User: The target is a flavin reductase-like domain-containing protein from Alphaproteobacteria. Where does my 64-residue minibinder sit on it?

Target sequence: MLGARFPARRLQAPFADCVMTDPYRPLKNAFGRFVTGVAVATCANARGGYTAITVNSFTSVSLEPPLVLWCLEVKASSFADFVGAPSYAISILTAAQQPVSERFARHEPAPLAPHEIELWLTGAPVLAERLAGFDCRVVDRHRSGDHLILFGHVMQFDSSDGAPLTYFASRYGKGPLTEISGAGE

Starting binder: GFVEYVVFITVDGKLLKPAKRQIIADITEEEHEQLVKNQRKLARATYGPNAEVLVRKARPEDDN

The two are predicted to dock like this:
């Protein structure tokens, strides 16, 4: 499963890592052939702050009721915060937001500041700049192997125009997506 | 369904910026009050303790 966080780049220390290989690399490479957008999942934590993690596992599930999901690795440092939170938000990133993606792919990201977020109905923070946002109540959590699937009922959303940040073969890319068969083109 | 809302922010009675449109689920009065509290909390962190917010459903006159 493409996971709830972006994997680290290939280990670069040839001597130190020669005995430690990732047996899942071939499967992860195959997963990576499915191009995705990039999102940041966020929640309010029990310490009075906010928790954020970069993911590419966001999926729309249903229109009625309006449901989405994403997948969180059980080993993520953010795991307990998302399990304890009754809500989360999803912020879809623009092509200009690769630094935002990289920030929240790290283990200990710089905390979200008030000017970087908006607070919507559930109080989960939505990124102030975003291609689209979804403010969700958690309606189910389902453990599936080494990930937790977090189903959310969308209580509030928006979107804006712009080119998406993409992820393909473990590399960032950008739109605009050129319409291949365009209206009348 | 979903309903369009407009958020107004004022400081000392002065409207600070154009109202922002938000698309929100059909919510109860209690949920609306929670939304106002969340919006006010962030507005005061951003603009100071005298910031106030009004959140209401959009009206045709809100369009220019």
């Amino acid at each position: 499963m493409l996971g709830a966080r972006f994997p680290a780049r290939r280990l670069q220390a040839p001597f130190a890592d020669c005995v430690m290989t990732d047996p899942y690399r071939p499967l992860k490479n195959a997963f990576g052939r499915f191009v995705t957008g990039v999102a940041v999942a966020t929640c309010a934590n029990a310490r009075g702050g906010y928790t954020a993690i970069t993911v590419n596992s966001f999926t729309s599930v249903s229109l009625e009721p309006p449901l989405v999901l994403w997948c969180l690795e059980v080993k993520a440092s953010s795991f307990a915060d998302f399990v304890g939170a009754p809500s989360y938000a999803i912020s879809i990133l623009t092509a200009a937001q690769q630094p935002v993606s990289e920030r929240f792919a790290r283990h200990e990201p710089a905390p979200l500041a008030p000017h970087e977020i908006e607070l919507w109905l559930t109080g989960a923070p939505v990124l102030a700049e975003r291609l689209a946002g979804f403010d969700c109540r958690v309606v189910d959590r389902h453990r599936s192997g080494d990930h937790l699937i977090l189903f959310g009922h969308v209580m509030q959303f928006d979107s804006s125009d712009g080119a998406p940040l993409t992820y393909f073969a473990s590399r960032y890319g950008k739109g605009p997506l050129t319409e291949i068969s365009g209206a009348g083109e | 369904g979903f309903v369009e809302y407009v958020v107004f922010i004022t400081v000392d009675g002065k409207l600070l910026k154009p109202a922002k449109r938000q698309i929100i689920a059909d919510i109860t009065e209690e949920e609306h009050e929670q939304l106002v509290k969340n919006q006010r909390k962030l507005a005061r962190a951003t603009y100071g303790p005298n910031a106030e917010v009004l959140v209401r459903k959009a009206r045709p006159e809100d369009d220019n």

Expert: The binder's second strand pairs with the target strand carrying M155, Q156 and F157. Its first helix lies along the target's mostly loop segment from P114 to L121 and also reaches R137. All structures and binding effects here are computed, not measured.

User: With the starting design as the baseline, is I24P affinity-enhancing, affinity-reducing or neutral?

Expert: I24P is predicted to be strongly affinity-reducing, so the baseline stays. Binder I24, in the second strand, rests against target Q156, but the mutant has no reliable bound pose. Proline lacks an amide hydrogen and constrains the backbone, so it probably distorts the pairing strand.

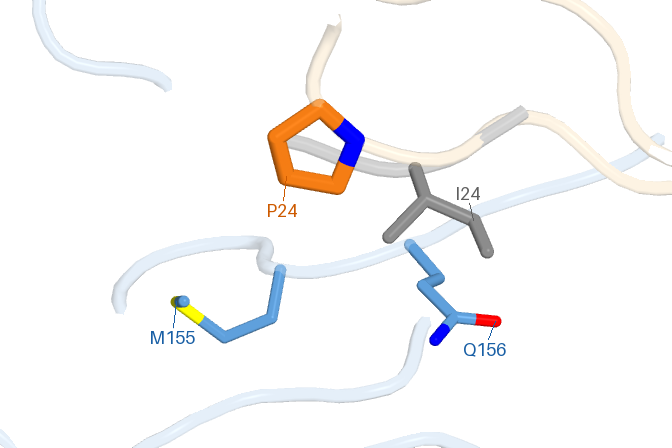
Binder substitution I24P is shown with the old side chain gray, the new one orange, and target M155 and Q156 blue. Here and below, any dashes link polar atoms that lie close in one sampled model; the text goes by what most predictions agree on, which may be fewer bonds.

User: How would F2L/E31L change the interaction?

Expert: F2L/E31L would greatly weaken it, according to the prediction, and is dropped. Binder F2, in the first strand, contacts target P66 and F157, while the helix's E31 forms a salt bridge with target R137. The mutant cannot be placed with confidence. Losing the aromatic ring, the charge or both could be responsible.

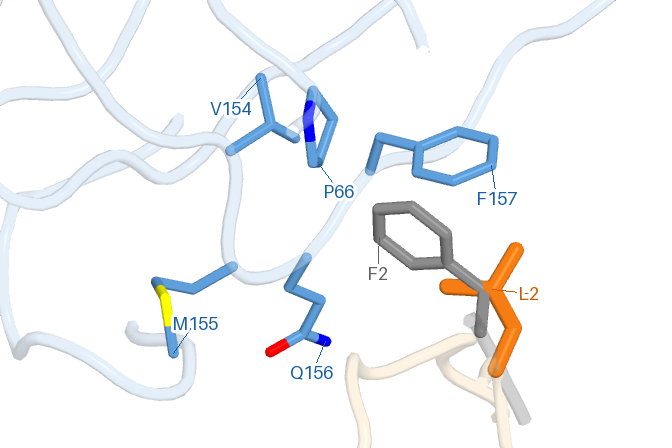
F2L is shown near target P66 and F157.

User: Say what A25I/L35A does to the interaction.

Expert: A25I/L35A sharply loosens the modelled interaction, so neither substitution is kept. Binder A25 lies against target M155, sharing a backbone hydrogen bond, and binder L35 meets target W120 and L121. No dependable complex emerges for the mutant. Isoleucine may crowd the strand, or alanine may leave a gap beneath the helix.

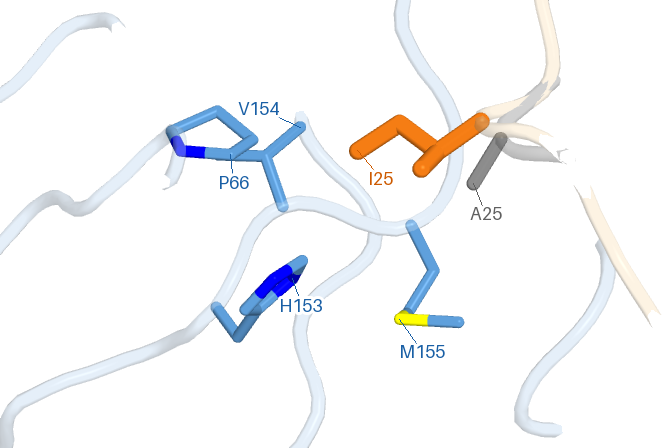
A25I appears beside target H153, V154 and M155.

User: After Q39R, does the binder bind more or less avidly?

Expert: Apparently neither: predicted binding with Q39R is about the same, and the baseline stands. This helix position trades a hydrogen bond to the target's L119 backbone for a salt bridge with E118, while binder Q22 stops packing against target Q156. The gain and losses may roughly cancel.

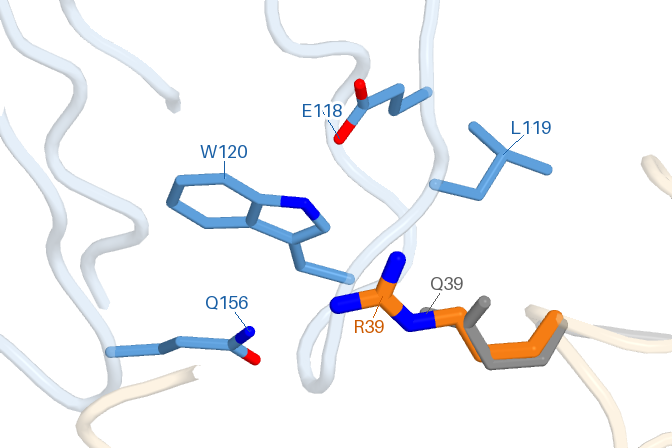
Q39R is drawn with target E118, L119, W120 and Q156.

User: What would you expect from I23L?

Expert: Expect roughly unchanged binding from I23L, so I23 stays. Either residue in the binder's second strand touches target F157 and makes a backbone hydrogen bond with it. The two similarly sized hydrocarbons seem to do the same job.

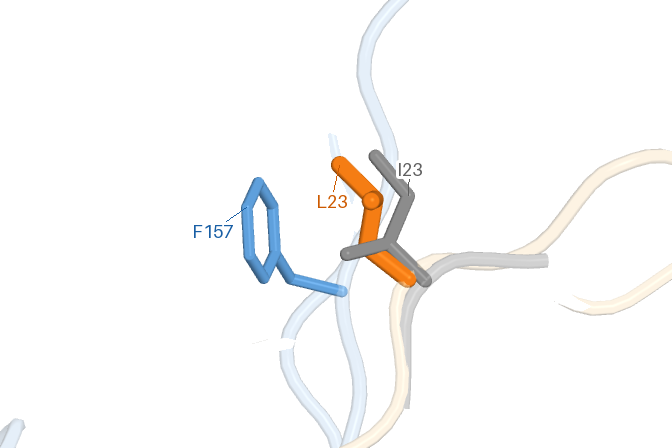
I23L is shown next to target F157.

User: How would you classify I24L/L42R?

Expert: I24L/L42R is computed to be strongly affinity-reducing and is set aside. Binder I24 contacts target Q156, and the helix's L42 nestles among target P114, I117, E118 and L119. The mutant finds no convincing pose. Arginine may fit that partly hydrophobic patch poorly despite the nearby glutamate, but the strand substitution could also contribute.

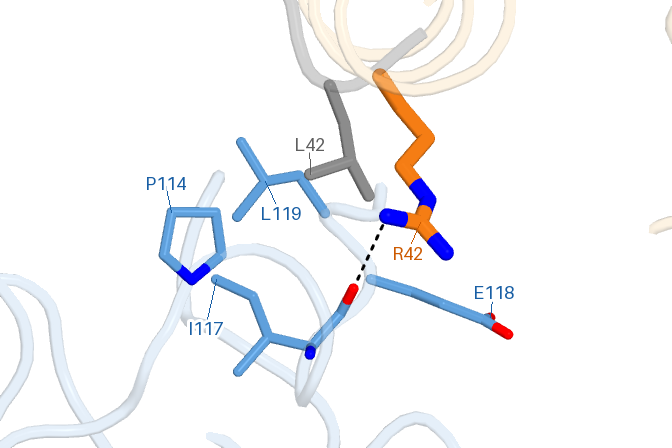
L42R is shown with target P114, I117, E118 and L119.

User: How would Q22N/Q39R affect the interaction?

Expert: Q22N/Q39R is predicted to strengthen it and becomes the baseline. In the binder strand, the shorter N22 keeps glutamine's hydrogen bond to target Q156 without the packing. Binder R39 bonds to the target's L119 backbone as Q39 does, and binder K20 loses its salt bridge with target E118. These contacts don't explain the gain. Since Q39R alone looks neutral, it presumably comes from Q22N or the combination.

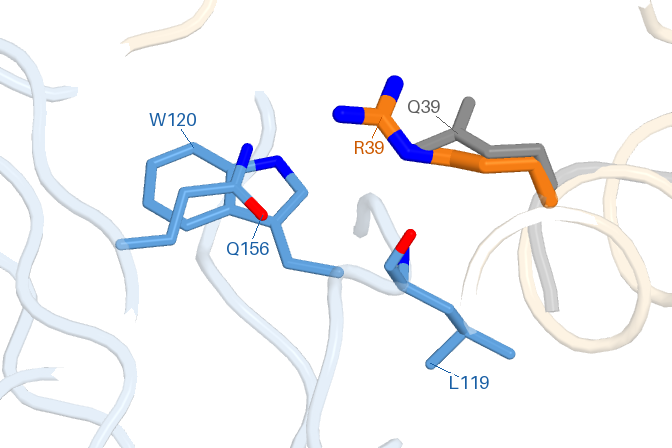
Q39R appears with target L119, W120 and Q156.

User: What does E31W do to the interaction?

Expert: E31W loosens it greatly in the prediction, so E31 remains. That glutamate on the binder helix pairs with target R137, whereas the mutant has no trustworthy placement. Tryptophan cannot supply the complementary charge, and its bulk may add to the cost.

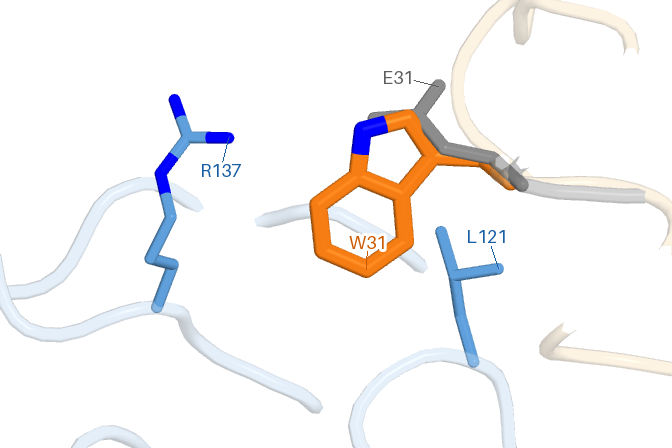
E31W is drawn beside target L121 and R137.

User: After L35W, is binding more or less avid?

Expert: Much less avid with L35W, the prediction suggests, and the baseline holds. The binder helix's L35 fits against target W120 and L121, but with tryptophan no clear binding arrangement emerges. The large ring is probably too much for the space leucine fills.

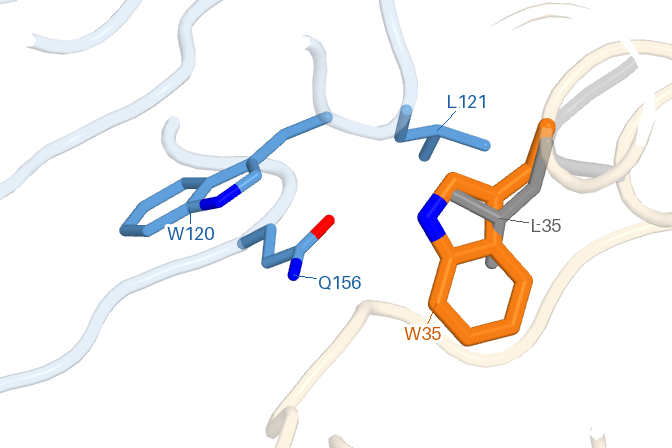
L35W is shown near target W120, L121 and Q156.

User: What should I expect from L35Q/R39A?

Expert: Expect weaker binding from L35Q/R39A, which is not kept. On the binder helix, Q35 retains leucine's contact with target L121 but loses W120. Binder A39 only grazes target L119, lacking arginine's hydrogen bond to its backbone. Binder N38 gains packing against L119, but N22 loses its bond to target Q156, and A25 its packing against target M155. Either substitution could plausibly unsettle the fit.

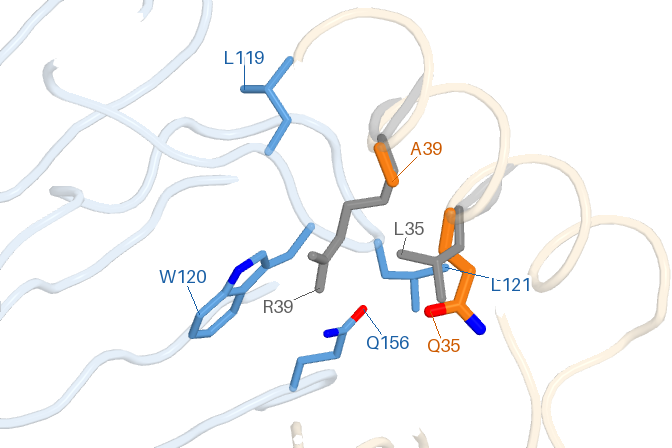
L35Q/R39A appears with target L119, W120, L121 and Q156.

User: Classify L42F by its effect on affinity.

Expert: L42F is affinity-reducing in the prediction, leaving the baseline unchanged. Binder L42 reaches target P114, I117, E118 and L119, while phenylalanine keeps only I117 and E118. The rigid ring apparently cannot settle as closely against this loop.

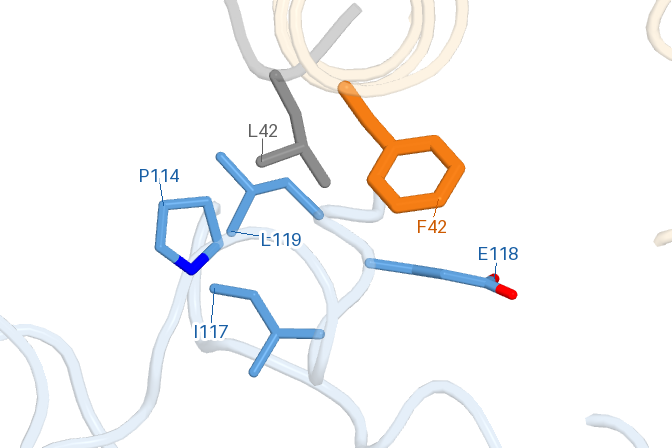
L42F is drawn with target P114, I117, E118 and L119.

User: How would L42S change the interaction?

Expert: L42S would strengthen it, as modelled, and joins the baseline. Serine gives up leucine's contacts with target P114 and I117, stays against E118 and L119, and adds a hydrogen bond to the L119 backbone. Binder K20 and R39 gain salt bridges with target E118, and binder N38 packs against L119, although N22 loses its bond to target Q156. A small polar side chain may let the helix seat better along the loop.

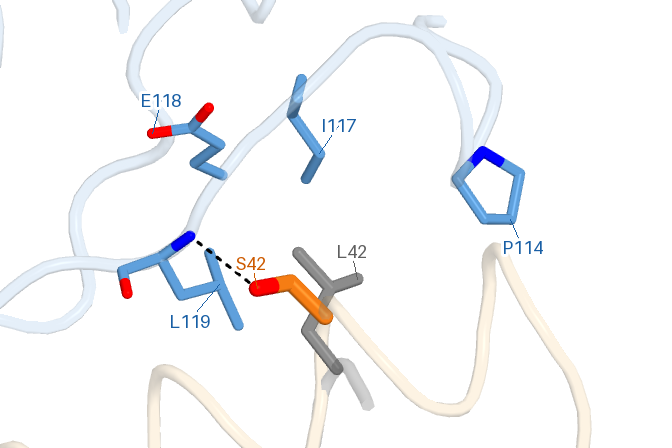
L42S is shown beside target P114, I117, E118 and L119.

User: Tell me what I23W/I24Y does to the interaction.

Expert: Nothing notable: the predicted interaction holds with I23W/I24Y, and the baseline keeps its isoleucines. Like them, binder W23 packs and pairs backbones with target F157, and Y24 leans on target Q156. Binder N22 gains a hydrogen bond to target D158, while binder A45 leaves target P114. Backbone pairing may matter more here than side-chain size.

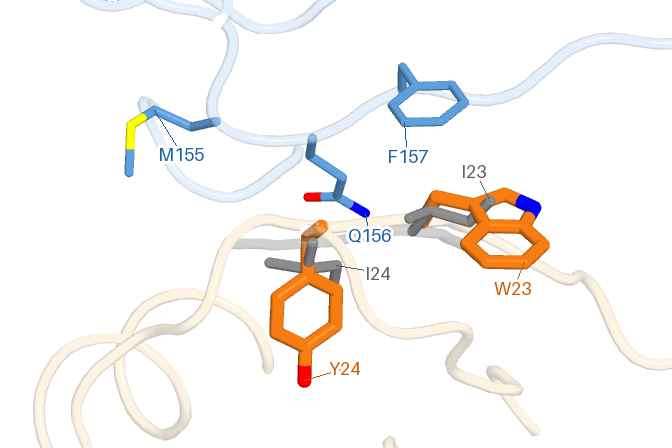
I23W/I24Y appears alongside target M155, Q156 and F157.

User: With S42Q, does the binder bind more or less avidly?

Expert: Less avidly with S42Q, it seems from the prediction, so serine stays. Glutamine still touches target E118 but loses serine's packing and hydrogen bond with L119. Binder K20 and R39 lose their salt bridges to E118, though N22 regains its bond to target Q156. Polarity alone appears insufficient, and glutamine is probably too long.

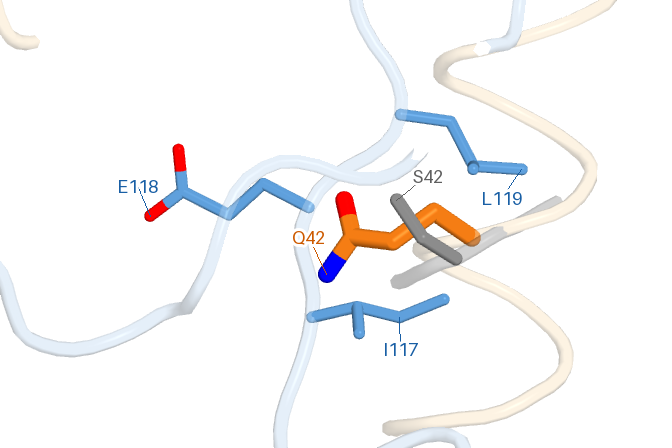
S42Q is drawn near target I117, E118 and L119.

User: What would you expect if A19Q were applied?

Expert: Expect stronger binding, probably, and A19Q enters the baseline. A19, in a binder loop, has no steady target contact, and glutamine merely brushes target E118. Meanwhile, binder K20 loses its salt bridge to that glutamate. The contacts offer no clear reason for the improvement.

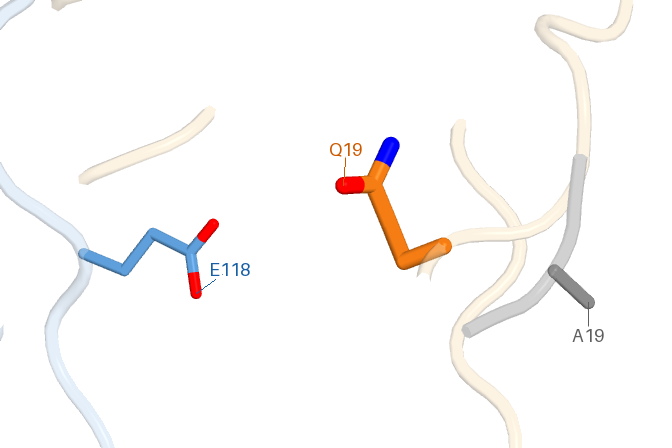
A19Q is shown with target E118.

User: Is A25V/A45V affinity-enhancing, affinity-reducing or neutral?

Expert: A25V/A45V is modelled as strongly affinity-reducing, so both alanines remain. The binder strand's A25 sits against target M155 and the helix's A45 against target P114, but the mutant's placement is uncertain. Branched valine may crowd either spot, and this pair cannot tell us which.

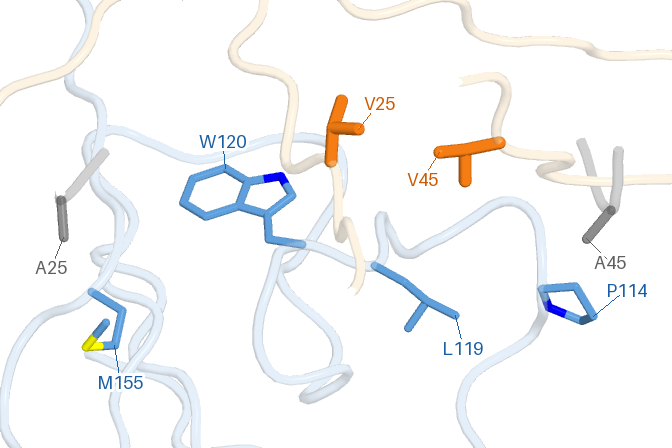
A25V/A45V is laid onto the baseline's pose, with target P114, L119, W120 and M155.

User: How would A25M alter the interaction?

Expert: A25M is predicted to weaken it and is not carried forward. Methionine preserves alanine's packing and backbone hydrogen bond with target M155 and also reaches H153, while binder K20 gains a hydrogen bond to the target's R130 backbone. Added contacts don't account for the loss, though the extra bulk might strain the strand pairing.

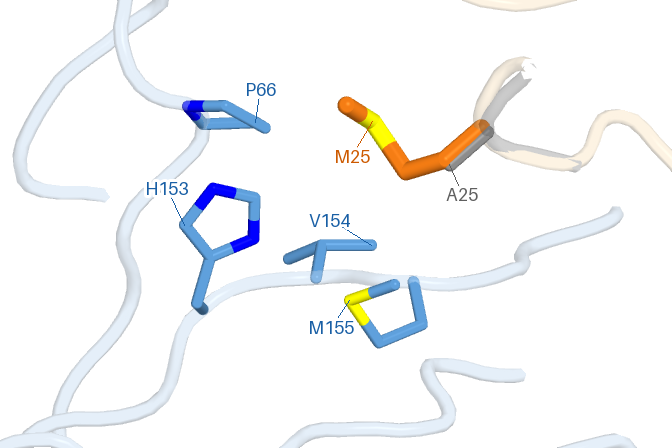
A25M appears next to target H153, V154 and M155.

User: Say what E31R does to the interaction.

Expert: E31R loosens the computed interaction, so the baseline stands. Both side chains on the binder helix touch target L121, but arginine replaces the salt bridge to target R137 with a nearby like charge. Binder T46 gains a hydrogen bond to the target's P114 backbone, apparently too little to offset the lost attraction.

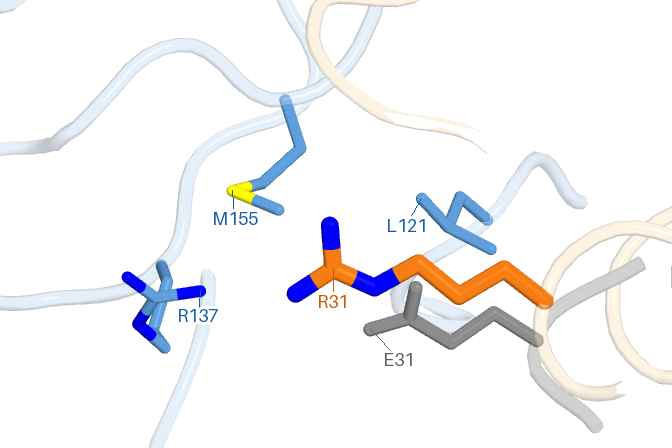
E31R is drawn with target L121, R137 and M155.

User: Which design is best overall?

Expert: The one carrying A19Q/Q22N/Q39R/L42S, which has a confidently modelled interface and is predicted to bind far better than the start.

Final sequence: GFVEYVVFITVDGKLLKPQKRNIIADITEEEHEQLVKNRRKSARATYGPNAEVLVRKARPEDDN

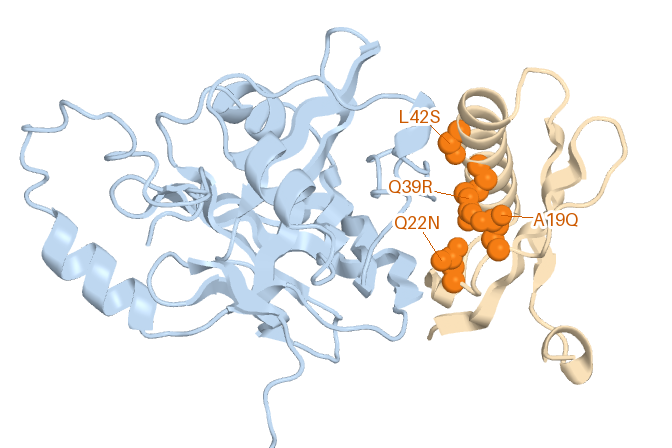
The whole final complex shows the target in pale blue and the binder in pale orange, with side chains that differ from the start as orange spheres.

User: What does this target want from a binder?

Expert: The predictions favor a strand whose positions 23 and 25 pair backbones with target F157 and M155, supported by binder F2 against target P66 and F157. Binder positions 23 and 24 accept isoleucines or aromatic residues, while 25 fares best as alanine among those tried. Binder N22, which ends up touching target Q156 and hydrogen-bonding to D158, is favored alongside R39. Q19 also helps, for unclear reasons.

On the binder helix, they favor a negative charge at 31 facing target R137, and a medium hydrophobic side chain at 35 against target W120 and L121. The target loop's backbone takes hydrogen bonds from binder N38 and a small, polar S42, while binder R39 pairs with target E118 and A45 rests on target P114.

The predictions argue against proline in the binder's pairing strand, removing or reversing the charge at 31, tryptophan at 35, and long or bulky side chains at 25 and 42.